# Side-chain review of a minibinder against a Flammeovirga PRC-barrel protein

Target, a PRC-barrel domain-containing protein from Flammeovirga (possibly a single domain of it): MIRFIFVSIFLFTSYSNYAQSHTSFFDSCSIDSINGEEVYEIVDEPPEYPGGTGAFYKIIGKHIKISDKNKKMGYLKDYILFIIDPNGEIVYQCSIDGTTLPLEYLEKWKPGVMKGKKVYVKMVLPIKIKLG

Starting binder, 81 residues: NSEKELQRKIKESLKENEKMIKVLKELAKDPEKLTMVIQIFQKLLNKTFLMEMYAPDNKDLKKMEKKLEKLRDKYEKKKKQ

Folding the sequences together gives this model.
């Protein structure tokens, strides 16, 4: 018998209390719906960038904007939440440190599929780029 | 205080990650569950990285991050076979 469902319920309760007192990122950036549609985290077929994750990282590394602060530090470190819609477009993004994805250089994603239907999917890009 | 509570929550999260890793390894024996398993490993990895943003000097978080990356990559390769 798999018990991770019960563990997930306890973790959710503990996490909610922690988030209320210590981190605003999940509260301010986390959205559960868009235009009345559910935003999924786990799907039958995950979204895929054309050419794979490596191709996506290559475009990000080439075109992401670097702040003066990051240039002084010699690196960019951020946590970017974004949502891919049923058409494969990024329709929402939010980050801890203000980094934005270079949307004009990105191709459409293959959208996520849940129960045969194209759906909104929440994605995360943890990013760490050494500069110069 | 808030720093002590953060460290306690990190320690608890690491323990729960170890429990979840054991469950995921058993589920991964079923090839039809690999897509779900990979996504859950990625979710655990994302949360671990987020905690590192708030606790950058925590060595246990860094160890967990590397462990989760290795496991995710292992099962991604297995799915492609």

The starting binder met the target mainly through its second helix. Toward one end, binder T35, Q39 and K43 addressed the target loop spanning E41 to P46. Farther along, binder N46, F49, L50 and M53 covered a patch formed by strand residues K77, D78, Y79, V124 and P126 and loop residues F25, F26 and I96. From the first helix, binder L6 reached target Y18.

All structures and outcomes here were computed, with the effect of each change inferred from prediction rather than measured. Each candidate was built on, and compared with, the baseline, meaning the best design up to that point.

## L27F and L50Y

Binder L27 had no consistent target contact, while L50 lay against target F25, F26, Y79 and I96. Carrying L27F and L50Y, the candidate was predicted to bind more weakly, and the baseline stood. The pose moved, F27 grazed target S8, and Y50 lost F26. Tyrosine may have been too bulky or polar for this hydrophobic spot, though its effect was not isolated.

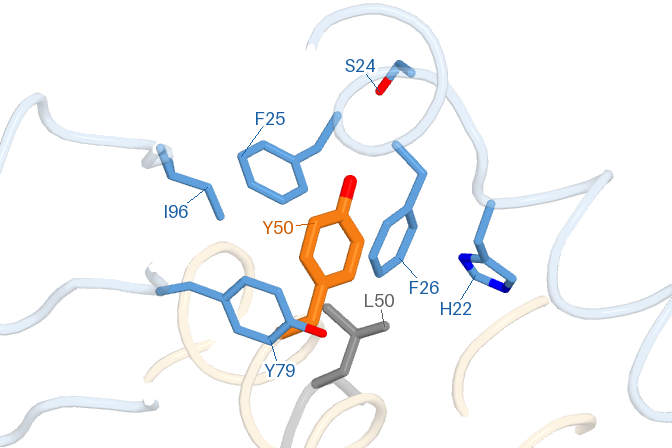
L50Y is shown near target F25, F26, Y79 and I96, with the old side chain gray, the new one orange and target residues blue. The close-ups each come from a single predicted structure, whose polar contacts are dashed; the description keeps to bonds found in a majority of the models.

## L6H and Q39S

Binder L6 rested on target Y18. Q39 lay against target I42 and P46 and hydrogen-bonded to the backbone of target V43. With L6H and Q39S, predicted affinity fell sharply. No reliable pose emerged, but serine was plausibly too short to reproduce the glutamine's bond.

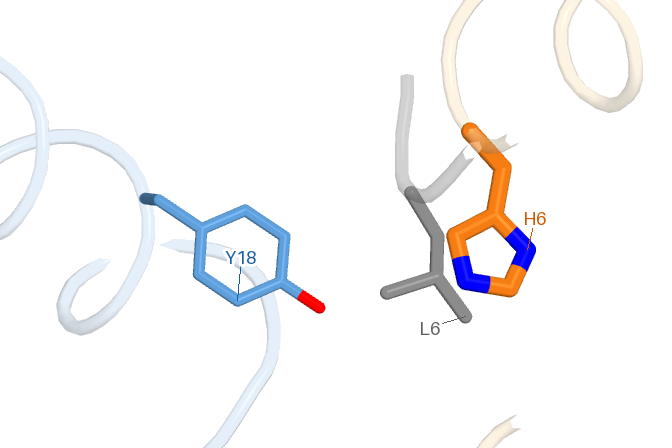
L6H is shown beside target Y18, with the candidate overlaid on the earlier pose.

## V23I and I40V

Binder V23 made no regular contact, and I40 only brushed target I42. When introduced together, V23I and I40V left modelled binding about the same, and neither was kept. The contacts were also unchanged, suggesting that a methyl group more or less mattered little in this pose.

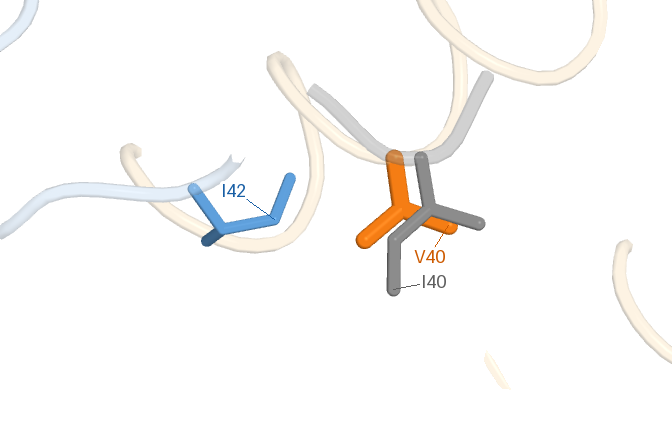
I40V is shown beside target I42.

## L6F and M53K

Binder L6 touched target Y18, and M53 lay across target K77, D78 and I96. Carrying L6F and M53K, the candidate was predicted to be a much weaker binder. It could not be placed with confidence. Lysine may have been unwelcome beside hydrophobic I96 and positive K77, despite the nearby D78, but L6F could also have contributed.

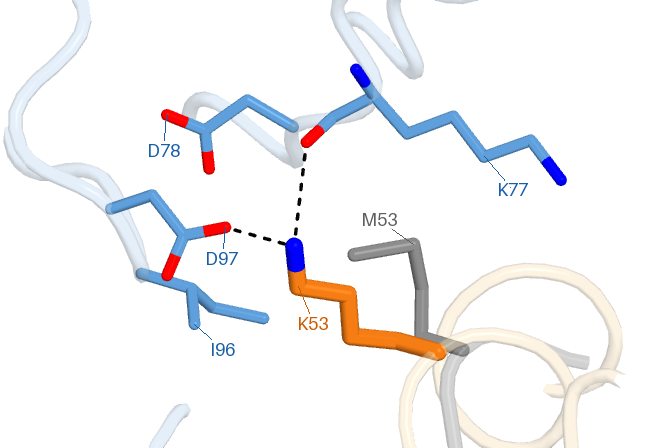
M53K is shown among target K77, D78, I96 and D97.

## S2I and E5D

Neither S2 nor E5, near the binder's N-terminus, held a contact with the target. With S2I and E5D, expected affinity stayed put, as did the baseline. The pose shifted, but both residues remained off the interface, which probably explained the indifference.

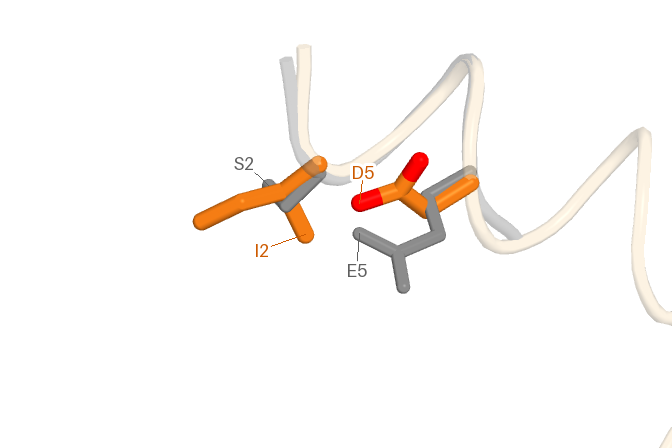
S2I and E5D are shown with the old binder overlaid on the new pose and no target residue close enough to draw.

## M36K and I40V

Binder M36 and I40, a helical turn apart, each only skimmed target I42. Introducing M36K and I40V improved predicted binding, and this candidate became the baseline. In a shifted pose, K36 lay along target I42 and D44 and formed a salt bridge with D44, while V40 settled against target Y15.

Lysine offered both a hydrocarbon stem for the isoleucine and a charge for the aspartate. Since I40V had appeared neutral alongside V23I, K36 was the likelier driver, although the two may have cooperated.

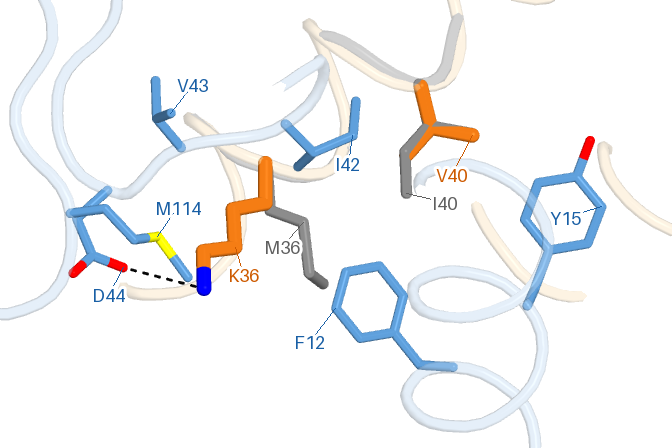
M36K and I40V are shown near target Y15, I42 and D44, with the old binder overlaid on the new pose.

## L44K and Y54F

Binder L44 had no steady partner, and Y54 lightly touched target I96. Carrying L44K and Y54F, the candidate was expected to bind far more weakly. No dependable pose resulted, and the sparse original contacts did not explain the loss.

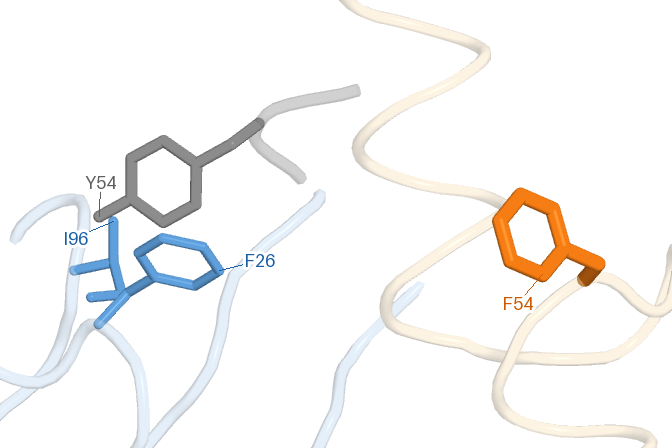
Y54F is shown near target F26 and I96, with the candidate overlaid on the earlier pose.

## L6I, L44V and F49H

In this baseline, binder L6 and L44 lacked regular contacts, whereas F49 spanned target K77, Y79, P126 and K128. With L6I, L44V and F49H, predicted affinity dropped steeply. The binder moved, I6 stayed clear, V44 grazed target Y18, and H49 retained only P126. Binder N46 also lost target Y79, and L50 lost I96. The smaller, more polar histidine probably covered the strands less well than phenylalanine.

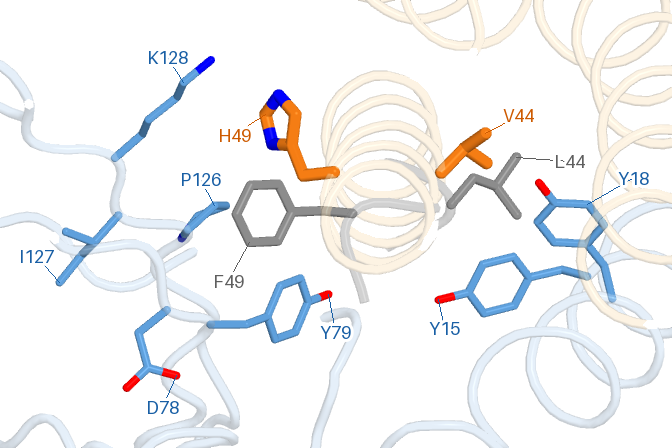
F49H and L44V are shown with target Y15, Y18, Y79, P126 and K128.

## K36R and Q39N

Binder K36 held the salt bridge to target D44, and Q39 the hydrogen bond to the backbone of target V43. Together, K36R and Q39N severely impaired modelled binding, leaving no trustworthy pose. Both preserved chemical character but changed reach, so geometry may have mattered along this loop. As with serine earlier, a shorter residue at 39 was a plausible cause.

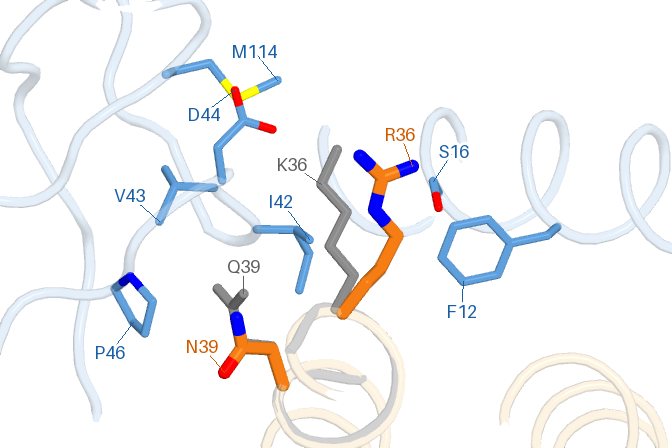
K36R and Q39N are shown near target I42, V43, D44 and P46, with the candidate overlaid on the earlier pose.

## L6F, F49Y and M53Q

Binder L6 was off the interface, F49 covered target K77, Y79, P126 and K128, and M53 touched target K77, D78, Y79 and I96. Carrying L6F, F49Y and M53Q, the candidate was predicted to bind much less well. The pose changed, and F6 found no partner. Y49 lost both lysines, Q53 lost K77 and D78, and binder N46 and L50 left target Y79. Binder K62 also approached the like-charged target K128. Added polarity at 49 and 53 may have loosened the whole patch.

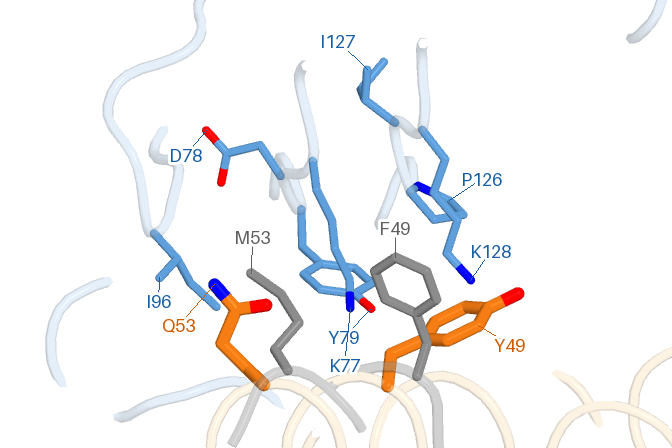
F49Y and M53Q are shown against target K77, D78, Y79, I96, P126 and K128.

## L44F and Y54R

Binder L44 still had no consistent contact, and Y54 just reached target I96. With L44F and Y54R, expected affinity decreased greatly, and the pose was too uncertain to read. The same two positions had changed together before, so their effects remained inseparable and unexplained by the contacts.

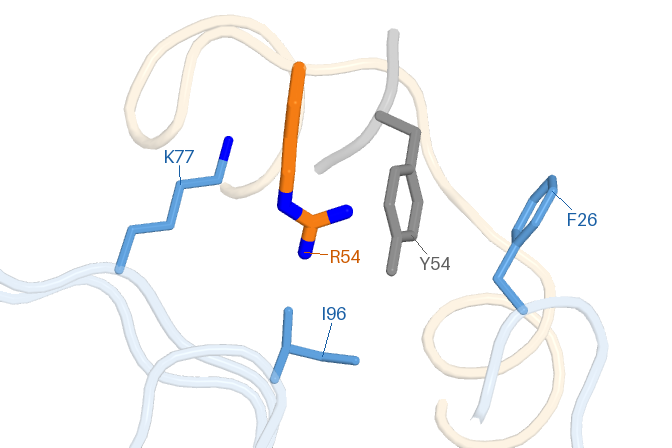
Y54R is shown near target F26, K77 and I96, with the candidate overlaid on the earlier pose.

## E26H, L44W and M51W

Binder E26 and L44 lacked steady partners, while M51 leaned on target F26. Introducing E26H, L44W and M51W badly weakened predicted binding. No credible pose was found. Two large tryptophans may have crowded the interface or the binder's own helices.

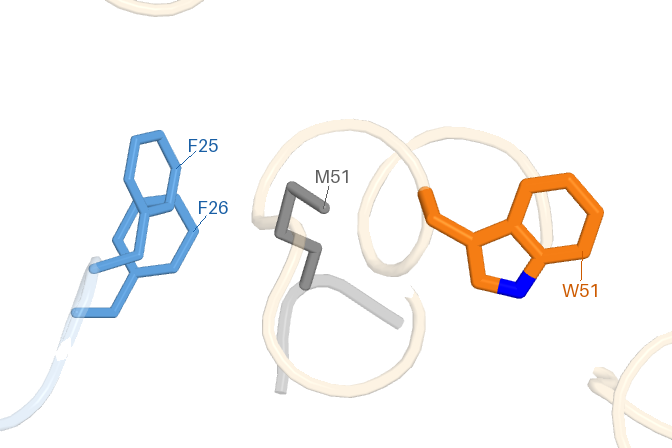
M51W is shown beside target F25 and F26, with the candidate overlaid on the earlier pose.

## N46P and F49Q

Binder N46 sat against target Y79 and V124, next to F49 on target K77, Y79, P126 and K128. Carrying N46P and F49Q, the candidate was a far weaker binder in the prediction and had no reliable placement. Proline could have distorted the main binding helix, and glutamine removed a broad nonpolar face; either might have sufficed.

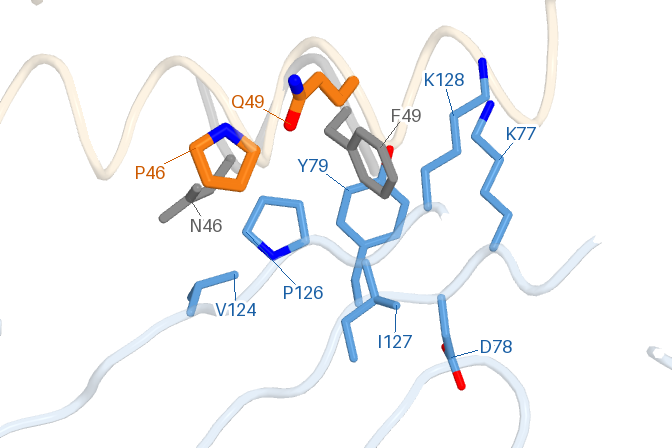
F49Q and N46P are shown with target K77, Y79, V124, P126 and K128.

## L50V and M51L

Binder L50 touched target F26, Y79 and I96, and M51 shared F26. With L50V and M51L, computed affinity declined sharply. In the altered pose, V50 lost I96, L51 lost its contact, and binder M53 left target D78. Both replacements were hydrophobic but shorter, suggesting that reach mattered here.

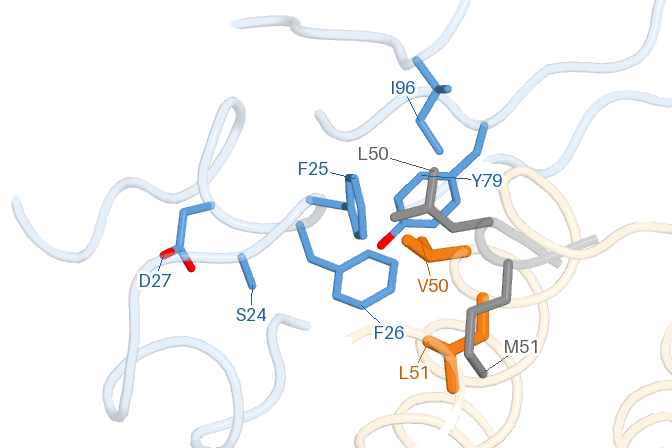
L50V and M51L are shown near target F25, F26, Y79 and I96.

## V40I and L50I

Binder V40 rested on target Y15, and L50 bridged target F26, Y79 and I96. When introduced, V40I and L50I greatly reduced predicted binding. I40 gave up Y15 and merely brushed target S16 and I42, while I50 lost F26. Each had shed an aromatic partner, so either could have been responsible. Leucine and isoleucine are the same size, pointing to shape as the issue at 50.

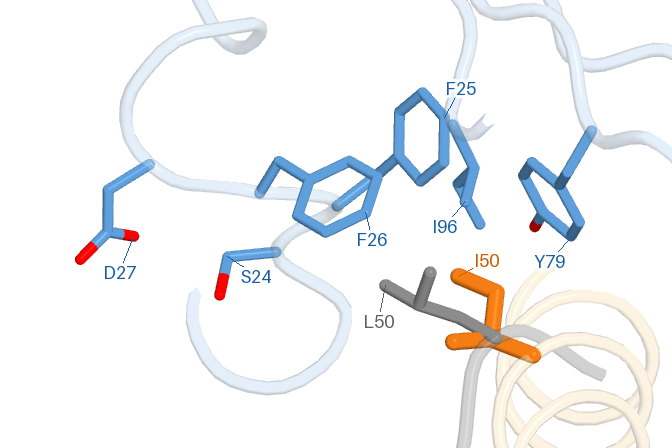
L50I is shown among target F25, F26, Y79 and I96.

## S13A and K43V

Binder S13 had no regular contact. K43 formed a salt bridge with target E41, lay against target A19 and hydrogen-bonded to its backbone. Carrying S13A and K43V, the candidate was predicted to bind more strongly and became the baseline.

V43 kept contact with E41 without those polar bonds, and A13 grazed target H22. Binder I10 gained target F26, E16 gained Y18, and K47 hydrogen-bonded to T23, although N46 lost Y79. Smaller, less polar side chains may have let the first helix settle closer, outweighing the lost salt bridge.

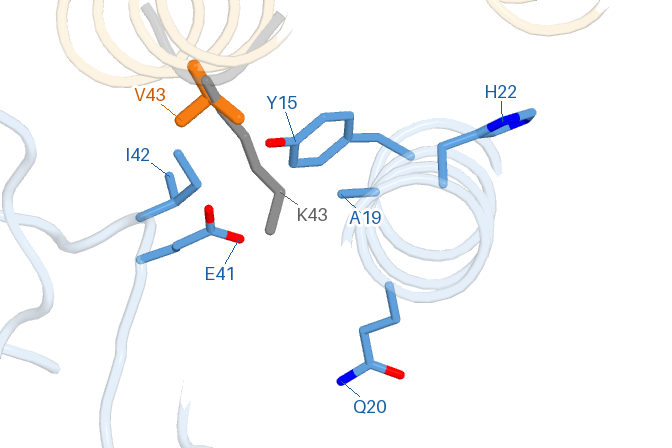
K43V is shown near target Y15, A19, H22, E41 and I42.

## E16A, K25E and L44M

Binder E16 now touched target Y18 and H22, L44 also reached Y18, and K25 had no steady partner. With E16A, K25E and L44M, predicted affinity increased, and all three were kept.

A16 and M44 both lay against Y18, while E25 stayed off the interface. Binder A13 settled onto target H22 and M20 onto S14, V23 moved from target L11 to F10, and K47 lost its bond to T23. A small alanine and a flexible methionine plausibly fitted better around Y18, though no substitution was tested alone.

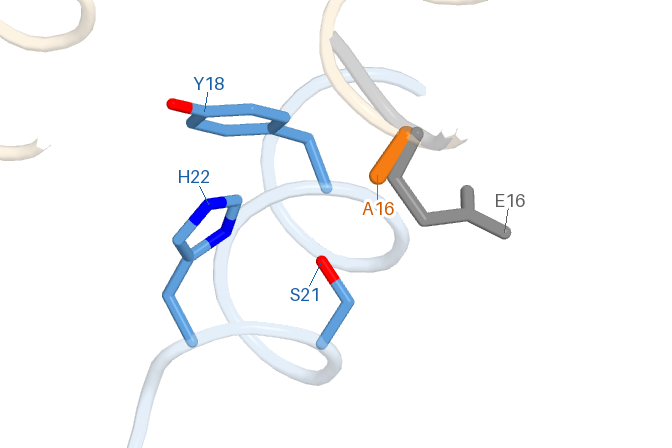
E16A is shown beside target Y18, S21 and H22.

## The resulting design

The best design overall carried S13A, E16A, K25E, M36K, I40V, K43V and L44M: NSEKELQRKIKEALKANEKMIKVLEELAKDPEKLTKVIQVFQVMLNKTFLMEMYAPDNKDLKKMEKKLEKLRDKYEKKKKQ

It was predicted to bind far better than the starting binder, with a confidently modelled interface.

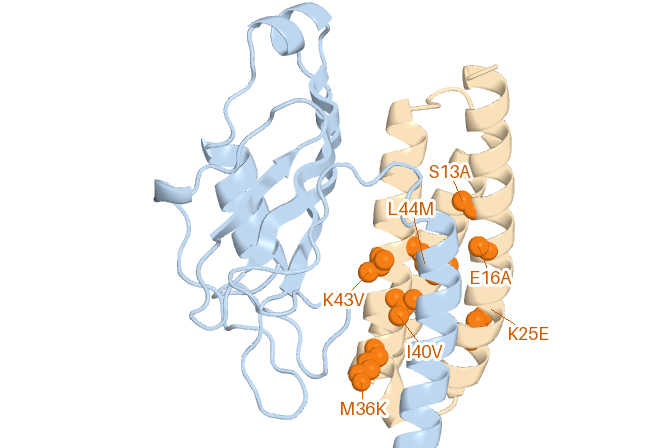
The whole final complex is shown with the target pale blue, the binder pale orange and side chains that differ from the start as orange spheres.

## What the predictions favor for this target

Because substitutions came in groups, preferences at single positions remained inferences. On the patch around target Y79, the predictions favored nonpolar side chains of particular shapes: binder F49 over target K77, Y79 and P126, L50 between F26, Y79 and I96, M51 on F26, and M53 across K77, D78 and I96. Every replacement tried at 50 lost either F26 or I96.

Along the target's E41 to P46 loop, they favored polar groups with the reach of binder K36, for the salt bridge to D44, and Q39, for the bond to the V43 backbone. The salt bridge to E41 appeared dispensable.

Against the target helix bearing Y15, Y18 and H22, they favored small or flexible nonpolar residues: alanine at binder 13 and 16, valine at 40 and 43, and methionine at 20 and 44.

The predictions argued against added polarity at 49 and 53, beta-branched residues or tyrosine at 50, shortening 39, and proline within the second helix. Aromatic residues at 44 and replacements of Y54 also warranted caution, though their roles were unresolved.